# Mutations in a nanobody designed against a Hymenobacter immunity protein

The target was an Immunity protein 35 domain-containing protein from Hymenobacter.

Target sequence: MIYLLTVEEAIRLAREWVRHHSSSLTGELMLIEEETVTRPYSWFFYYNSKQFLATQDFDYALAGNAPILVDKRGHVHVTGTAHASEHYVAEFDAQYQRGDLLS

Starting nanobody, numbered sequentially rather than by an antibody scheme: QVQLVESGGGLVQAGGSLRLSCAASERLSSTYTMGWFRQAPGKEREFVAAISRGGRIIDYADSVKGRFTISRDNNKNTISLQMNSLKPEDTAVYYCAAIEVSPGGRSGNTVAHWGQGTQVTVSS

Predicted starting complex, target first:
Amino acid sequence: MIYLLTVEEAIRLAREWVRHHSSSLTGELMLIEEETVTRPYSWFFYYNSKQFLATQDFDYALAGNAPILVDKRGHVHVTGTAHASEHYVAEFDAQYQRGDLLS
Amino acid sequence: QVQLVESGGGLVQAGGSLRLSCAASERLSSTYTMGWFRQAPGKEREFVAAISRGGRIIDYADSVKGRFTISRDNNKNTISLQMNSLKPEDTAVYYCAAIEVSPGGRSGNTVAHWGQGTQVTVSS
Repeated sequence: MIYLLTVEEAIRLAREWVRHHSSSLTGELMLIEEETVTRPYSWFFYYNSKQFLATQDFDYALAGNAPILVDKRGHVHVTGTAHASEHYVAEFDAQYQRGDLLS
Repeated sequence: QVQLVESGGGLVQAGGSLRLSCAASERLSSTYTMGWFRQAPGKEREFVAAISRGGRIIDYADSVKGRFTISRDNNKNTISLQMNSLKPEDTAVYYCAAIEVSPGGRSGNTVAHWGQGTQVTVSS
């Protein structure tokens, strides 16, 4: 009845998001797929510039690269950079348990 | 021991421009990615823009792309934020930040040093 995304569909949405947000200022952006965090109704995707991931040169590293949340209904949310990623994971889980994101 | 000092805030009408400046020590500007965050009343502090140490990467929050420009002058150890086409939603305290970028490239970067902040108010 309610369709829920697969992990493969979520990865495609996240890849499209980072492709759209790539620019001459950031360079090409790429998911760090091995770091993806799976939750019961969402996925958190990490990303950085392709150049940084290839070279580890901090002059190519992003500072505003908040994880992307893809929920299992296909909504893409940008989380935040004010806290560690665990904070945003916990915040989403609490909102989901209250029904704020599914109502 | 003031290490980051913002200036340039003020009151401006919607559609107007302001330029913020951040004076940083040579040690901070040569060590860290430098950036700007902002905090509106009742909201958490949010990322606005950052420029890497050598300037090779600049990133912006989606809400300011195309309107704000970050730059750095390594001779003066100054980081600037040119804010154009200002909207009432841009009203906030703006903070200069020295950002320690996370090894491995995940988020979870730590702001090593904050400035005291400068108020920007955009009236409609």

All structures and effects on binding described here were computational predictions, not measurements.

## Trial 1: S52D + R56H + G105R

In the binder's CDR2, S52 hydrogen-bonded to target D59, while R56 formed a salt bridge with that aspartate and contacted target Y60. In CDR3, the G105 backbone bonded to target N48 and N65. The calculation strongly disfavored the combination, and no reliable pose emerged. Repulsion between D52 and target D59 was plausible, but no mutation could be singled out.

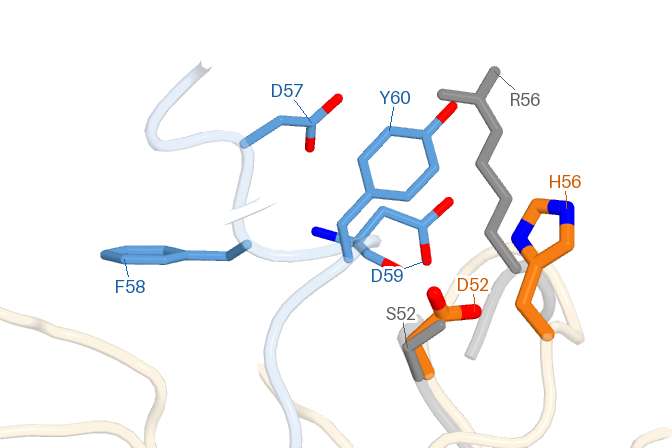
R56H and S52D overlaid on the parent pose near target D59 and Y60, with old side chains gray, new ones orange and target residues blue. Throughout, dashed lines are the polar contacts of just the one model drawn; the text counts only contacts that most of the models share.

## Trial 2: R106T

R106 in CDR3 lay against target E35 and Y46, forming a salt bridge with the glutamate. Threonine was predicted to be harmless but brought no gain. It still touched both residues, and binder S107 gained contact with Y46, suggesting that the salt bridge was dispensable.

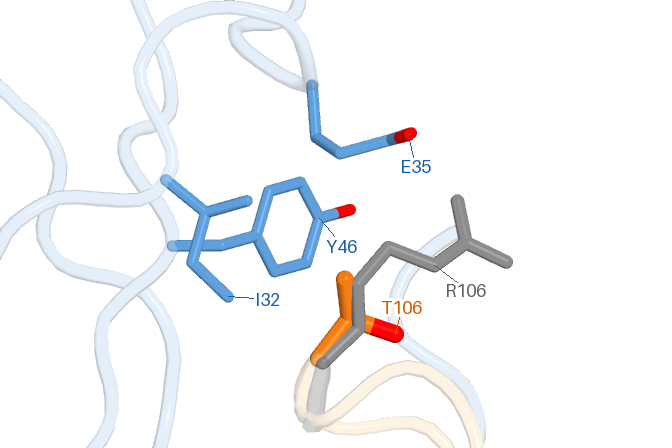
R106T beside target I32, E35 and Y46.

## Trial 3: R56L + I58V + N109D

Binder R56 engaged target D59 and Y60, I58 packed against target L25 and paired with its backbone, and N109 bonded to the target A63 backbone. The modelled interaction hardly changed. L56 retained only the Y60 packing, V58 preserved both L25 contacts, and D109 bonded to target S85 near the like-charged E86. Gains and losses may have cancelled.

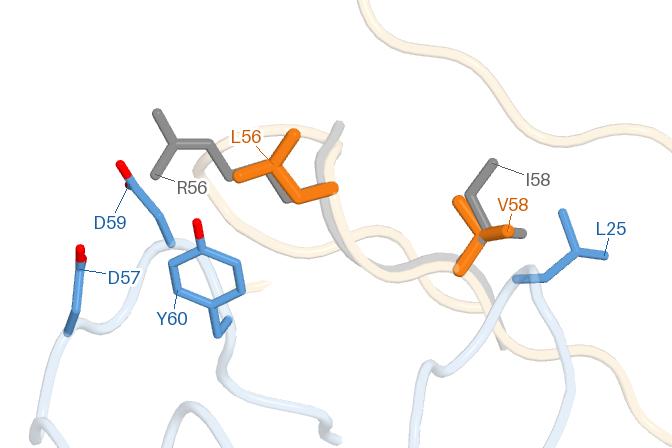
R56L and I58V with target L25, D59 and Y60.

## Trial 4: S52F

Binder S52 hydrogen-bonded to both the side chain and backbone of target D59. Phenylalanine was predicted to be very harmful. The ring rested against target F58 and D59, but the serine's bonds disappeared, as did those from the binder's R53 and G54 backbones to D59. A small hydroxyl side chain probably allowed this turn to close around the aspartate.

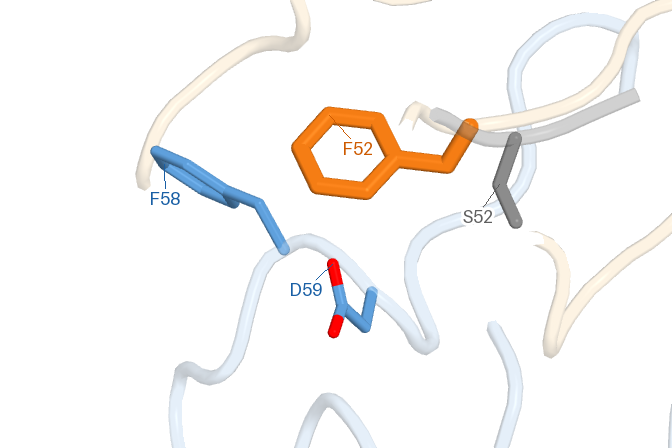
S52F beside target F58 and D59.

## Trial 5: I58W

I58 in CDR2 held target L25 through packing and a backbone hydrogen bond. With tryptophan, the modelled interaction became weaker. The pose shifted, and W58 left L25 for target T26, L29, Y47, L62, G64 and N65. These contacts apparently could not compensate for the lost backbone pairing.

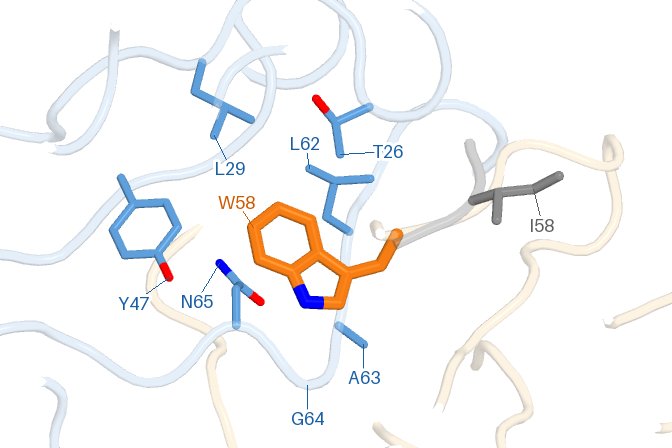
I58W among target T26, L29, Y47, L62 and N65.

## Trial 6: P103V

P103 in CDR3 only grazed target F58. The calculation was indifferent to valine, which made no persistent contact with the target. The loop seemed not to need proline's rigidity here.

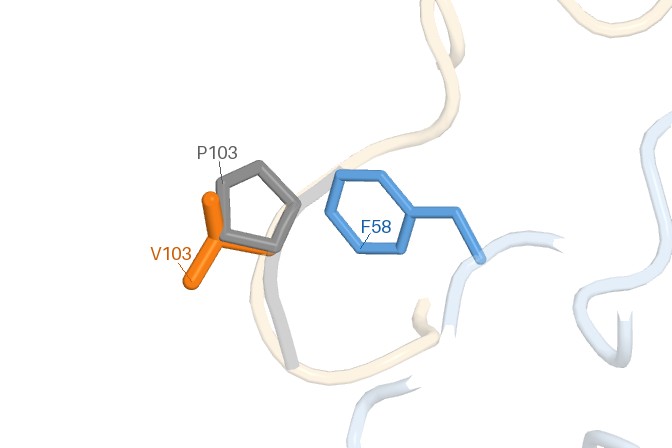
P103V near target F58.

## Trial 7: D59E

The binder's own D59, in CDR2, touched target L62 and hydrogen-bonded to the backbone of target A63 and G64. Glutamate was predicted to be helpful, and this variant became the parent sequence. E59 kept those contacts and added packing against A63, perhaps through its longer reach. Elsewhere, binder S107 gained target A66, while binder F47 and I57 lost contact with A63 and L62, respectively.

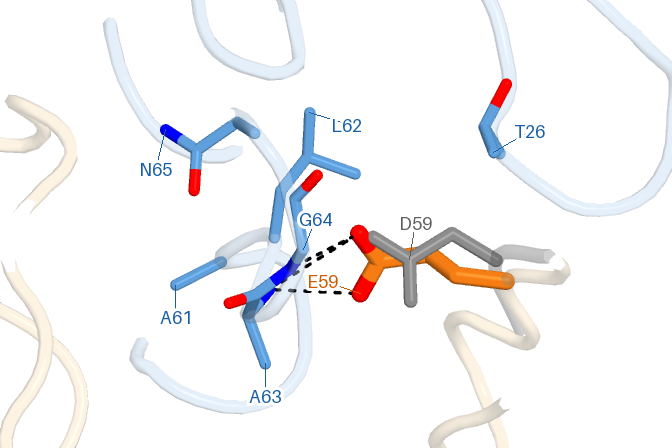
Binder D59E beside target L62, A63 and G64.

## Trial 8: I58F

Binder I58 still met target L25 through both side chain and backbone. Phenylalanine left predicted binding about the same. Unlike tryptophan, it preserved both contacts, suggesting that a larger residue was acceptable provided that the pairing with L25 survived.

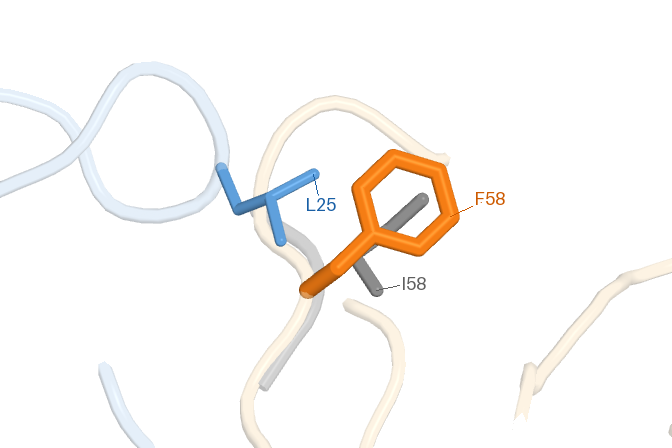
I58F next to target L25.

## Trial 9: G105I

The backbone of binder G105 bonded to target N48 and N65. Isoleucine was neither favored nor disfavored by the calculation. It gave up those bonds and lay against target I32, E35 and Y46, while neighboring CDR3 contacts rearranged. The new packing probably offset the lost polar contacts.

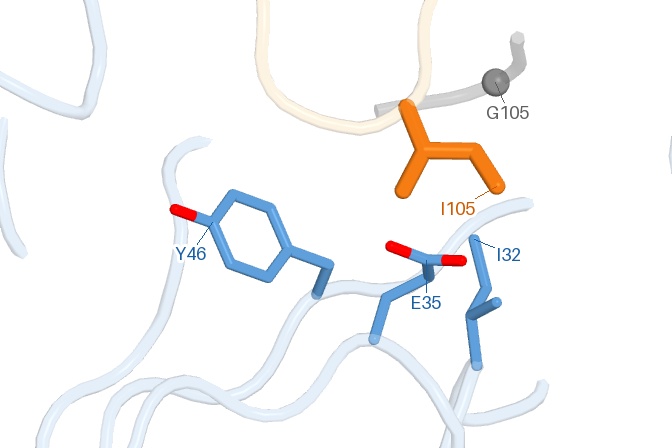
G105I near target I32, E35 and Y46, with the old binder overlaid on the new pose.

## Trial 10: R53K + I58V + G105N

All three binder residues made backbone hydrogen bonds to the target: R53 to D59, I58 to L25, and G105 to N48 and N65. Together the mutations were predicted to be neutral. K53 and V58 kept their bonds, as conservative substitutions often do. N105 had no lasting contact, again suggesting that the glycine's bonds were expendable.

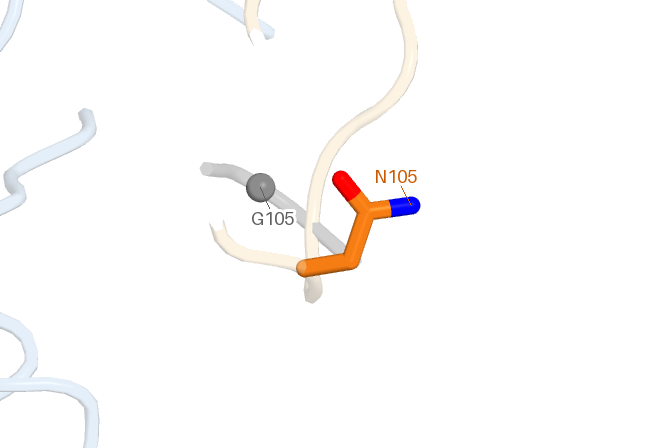
G105N with the old binder overlaid on the new pose and no target residue near enough to draw.

## Trial 11: S52I + I99L + P103H

Binder S52 bonded to target D59, I99 in CDR3 touched target A63, and P103 brushed target F52, Q56 and F58. This set was predicted to be severely harmful, and the binder could not be placed with confidence. Losing the serine hydroxyl was the likeliest cause, given S52F, although the other mutations may have contributed.

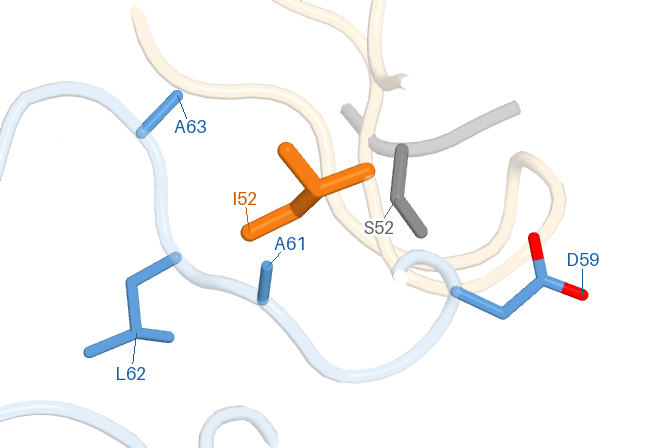
S52I near target D59, A61, L62 and A63.

## Trial 12: I58M + R106N + N109Y

In the parent sequence, I58 held target L25, R106 engaged target E35 and Y46, and N109 bonded to target A63 and N65. The calculation disfavored the variant. M58 kept its backbone bond but lost its packing, N106 touched only Y46, and Y109 lay against A63 while bonding to the target T81 backbone. Binder E44 also lost its bond to target Y88. The cost could not be assigned to one mutation.

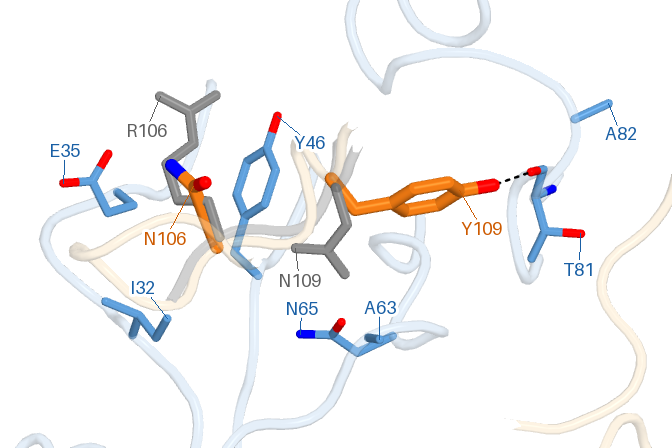
R106N and N109Y with target E35, Y46, A63, N65 and T81.

## Trial 13: P103V

In the parent sequence carrying E59, P103 lay at the fringe of target F52, Q56 and F58. Valine again made no appreciable difference to the modelled interaction. It merely brushed F58, consistent with a peripheral position.

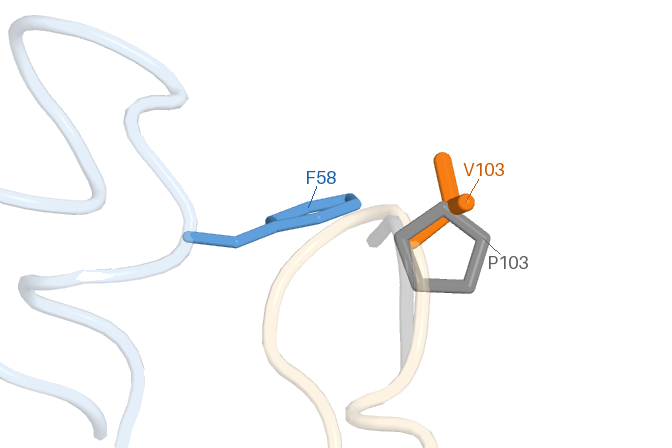
P103V beside target F58.

## Trial 14: I57W

I57 in CDR2 rested against target T26 and Y60. The modelled interaction weakened with tryptophan. The ring additionally reached target G27 and S49, but binder S52 and R53 each lost a bond to target D59, and binder E44 lost its bond to target Y88. Its bulk probably displaced the surrounding interface.

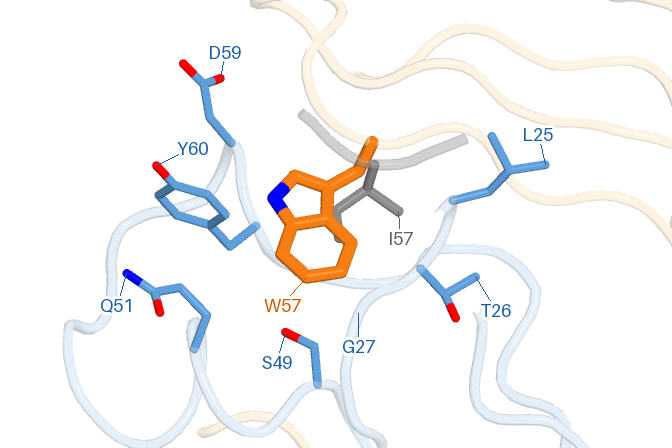
I57W among target T26, G27, S49, D59 and Y60.

## Trial 15: T33R + G54R + G104S

T33 in CDR1 scarcely reached target A63, the binder's G54 backbone bonded to target D59, and G104 skimmed target I32 and F52. The combination was predicted to be harmless, without benefit. R33 bonded to the backbone of target F58 and A61, both arginines lay against target D59, and S104 stayed peripheral. The added contacts did not explain the unchanged outcome.

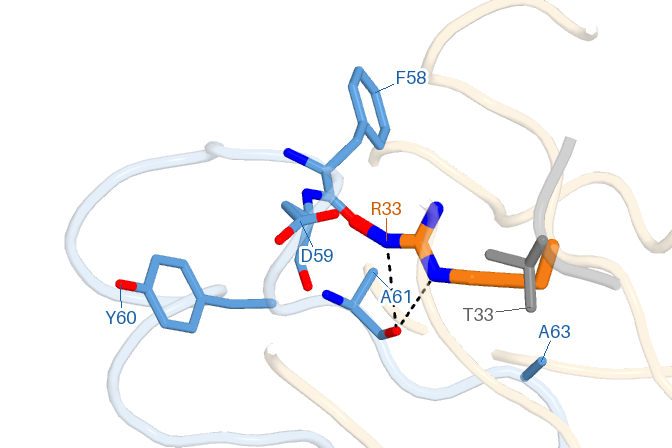
T33R with target F58, D59, A61 and A63.

## Trial 16: I57L

Binder I57 contacted target T26 and Y60, having lost target L62 when D59E was adopted. Leucine was favored by the calculation and entered the parent sequence. It kept both contacts and added target A61 and L62. Moving the branch point outward probably fitted this surface better without tryptophan's bulk.

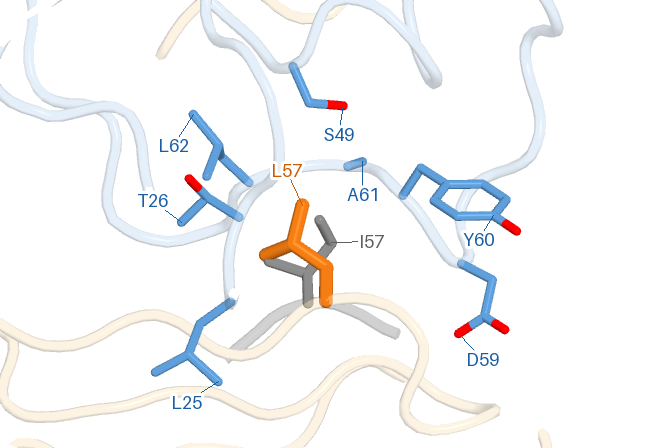
I57L among target T26, Y60, A61 and L62.

## Trial 17: E59Y + P103F + G104I

Binder E59 bonded to the backbone of target A63 and G64, whereas P103 only grazed target F58, and G104 target I32 and F52. The modelled interaction became much weaker. Y59 packed against target L62, G64 and N65 without the carboxylate's hydrogen bonds, F103 engaged target Q56 and F58, and I104 met target E35. Losing the acid was a plausible cause, although it was not tested alone.

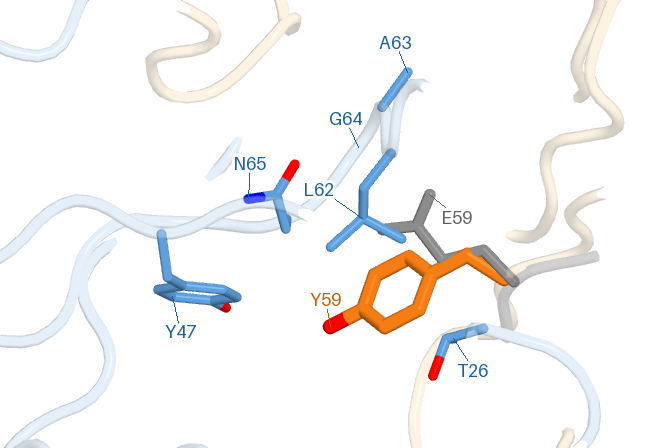
Binder E59Y beside target L62, A63, G64 and N65.

## Trial 18: E59D

Binder E59 touched target L62 and G64 and bonded to the A63 and G64 backbone. Restoring aspartate was predicted to be neutral, so the parent sequence kept glutamate. The shorter acid retained the L62 packing and the G64 bond. Glutamate's earlier advantage may have faded once binder L57 also reached L62.

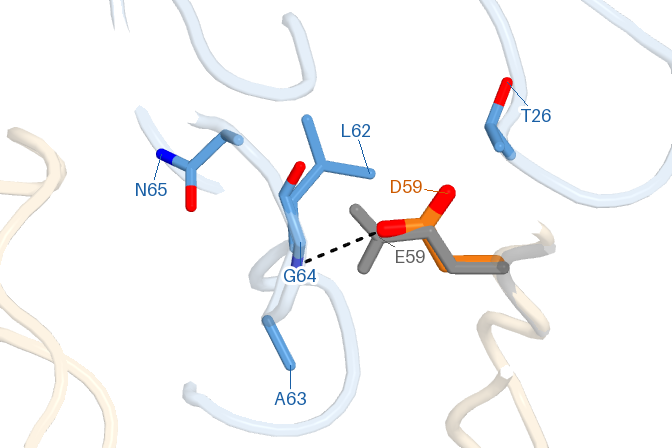
Binder E59D near target L62, A63 and G64.

## Trial 19: G54T + E59D + S107W

Binder G54 met target D59 through its backbone alone, E59 bonded to target A63 and G64, and S107 in CDR3 touched target Y46 and P67. The calculation favored the combination, which was carried forward. T54 added packing and a side-chain bond to target D59, while binder D59 kept the bonds to A63 and G64. W107 spread across target Y46, G64 through P67, and T81, and bonded to the H83 backbone. Because E59D alone had been neutral, the gain probably came from G54T, S107W or both.

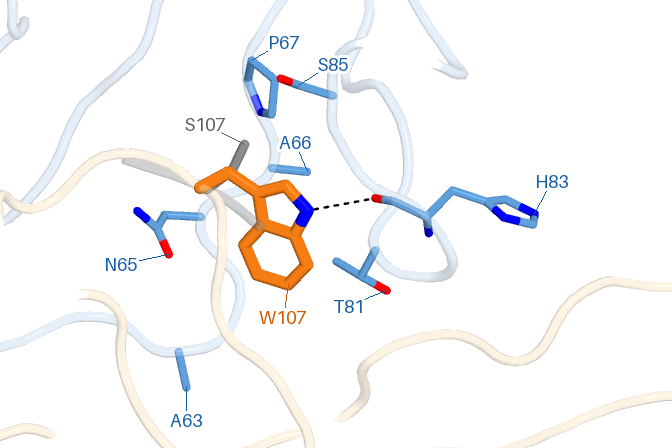
S107W among target N65, A66, P67, T81 and H83.

## The resulting design and the target's preferences

The best design came from trial 19: QVQLVESGGGLVQAGGSLRLSCAASERLSSTYTMGWFRQAPGKEREFVAAISRTGRLIDYADSVKGRFTISRDNNKNTISLQMNSLKPEDTAVYYCAAIEVSPGGRWGNTVAHWGQGTQVTVSS

It differed from the start by G54T + I57L + S107W. Its interface was modelled with confidence, and its predicted interaction was far stronger than that of the starting nanobody.

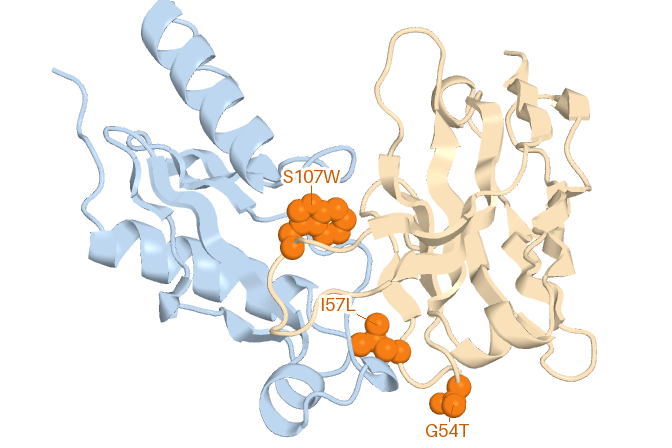
The final complex, with the target pale blue, the binder pale orange and side chains differing from the start as orange spheres.

The predictions favored a binder that gripped the target loop from D59 to G64. Target D59 was surrounded by hydrogen bonds from binder S52, the R53 backbone and T54, and every variant that replaced the small, polar S52 fared far worse. Binder position 59 suited an acid of either length facing the backbone of target A63 and G64. Position 57 suited leucine, while position 58 accepted isoleucine, valine or phenylalanine, each preserving packing and backbone pairing with target L25.

In CDR3, the favored design placed tryptophan at 107 across the target surface around Y46, P67 and T81, although its contribution was not separated from that of T54. Framework residues E44 and F47 contacted the neighboring target surface but were never varied. Binder positions 103, 105 and 106 tolerated the single substitutions tried.

The calculations argued against replacing S52, placing tryptophan at 57 or 58 and, less certainly, removing the binder's acid at 59. Added bulk was favored only when the CDR2 hydrogen bonds stayed intact.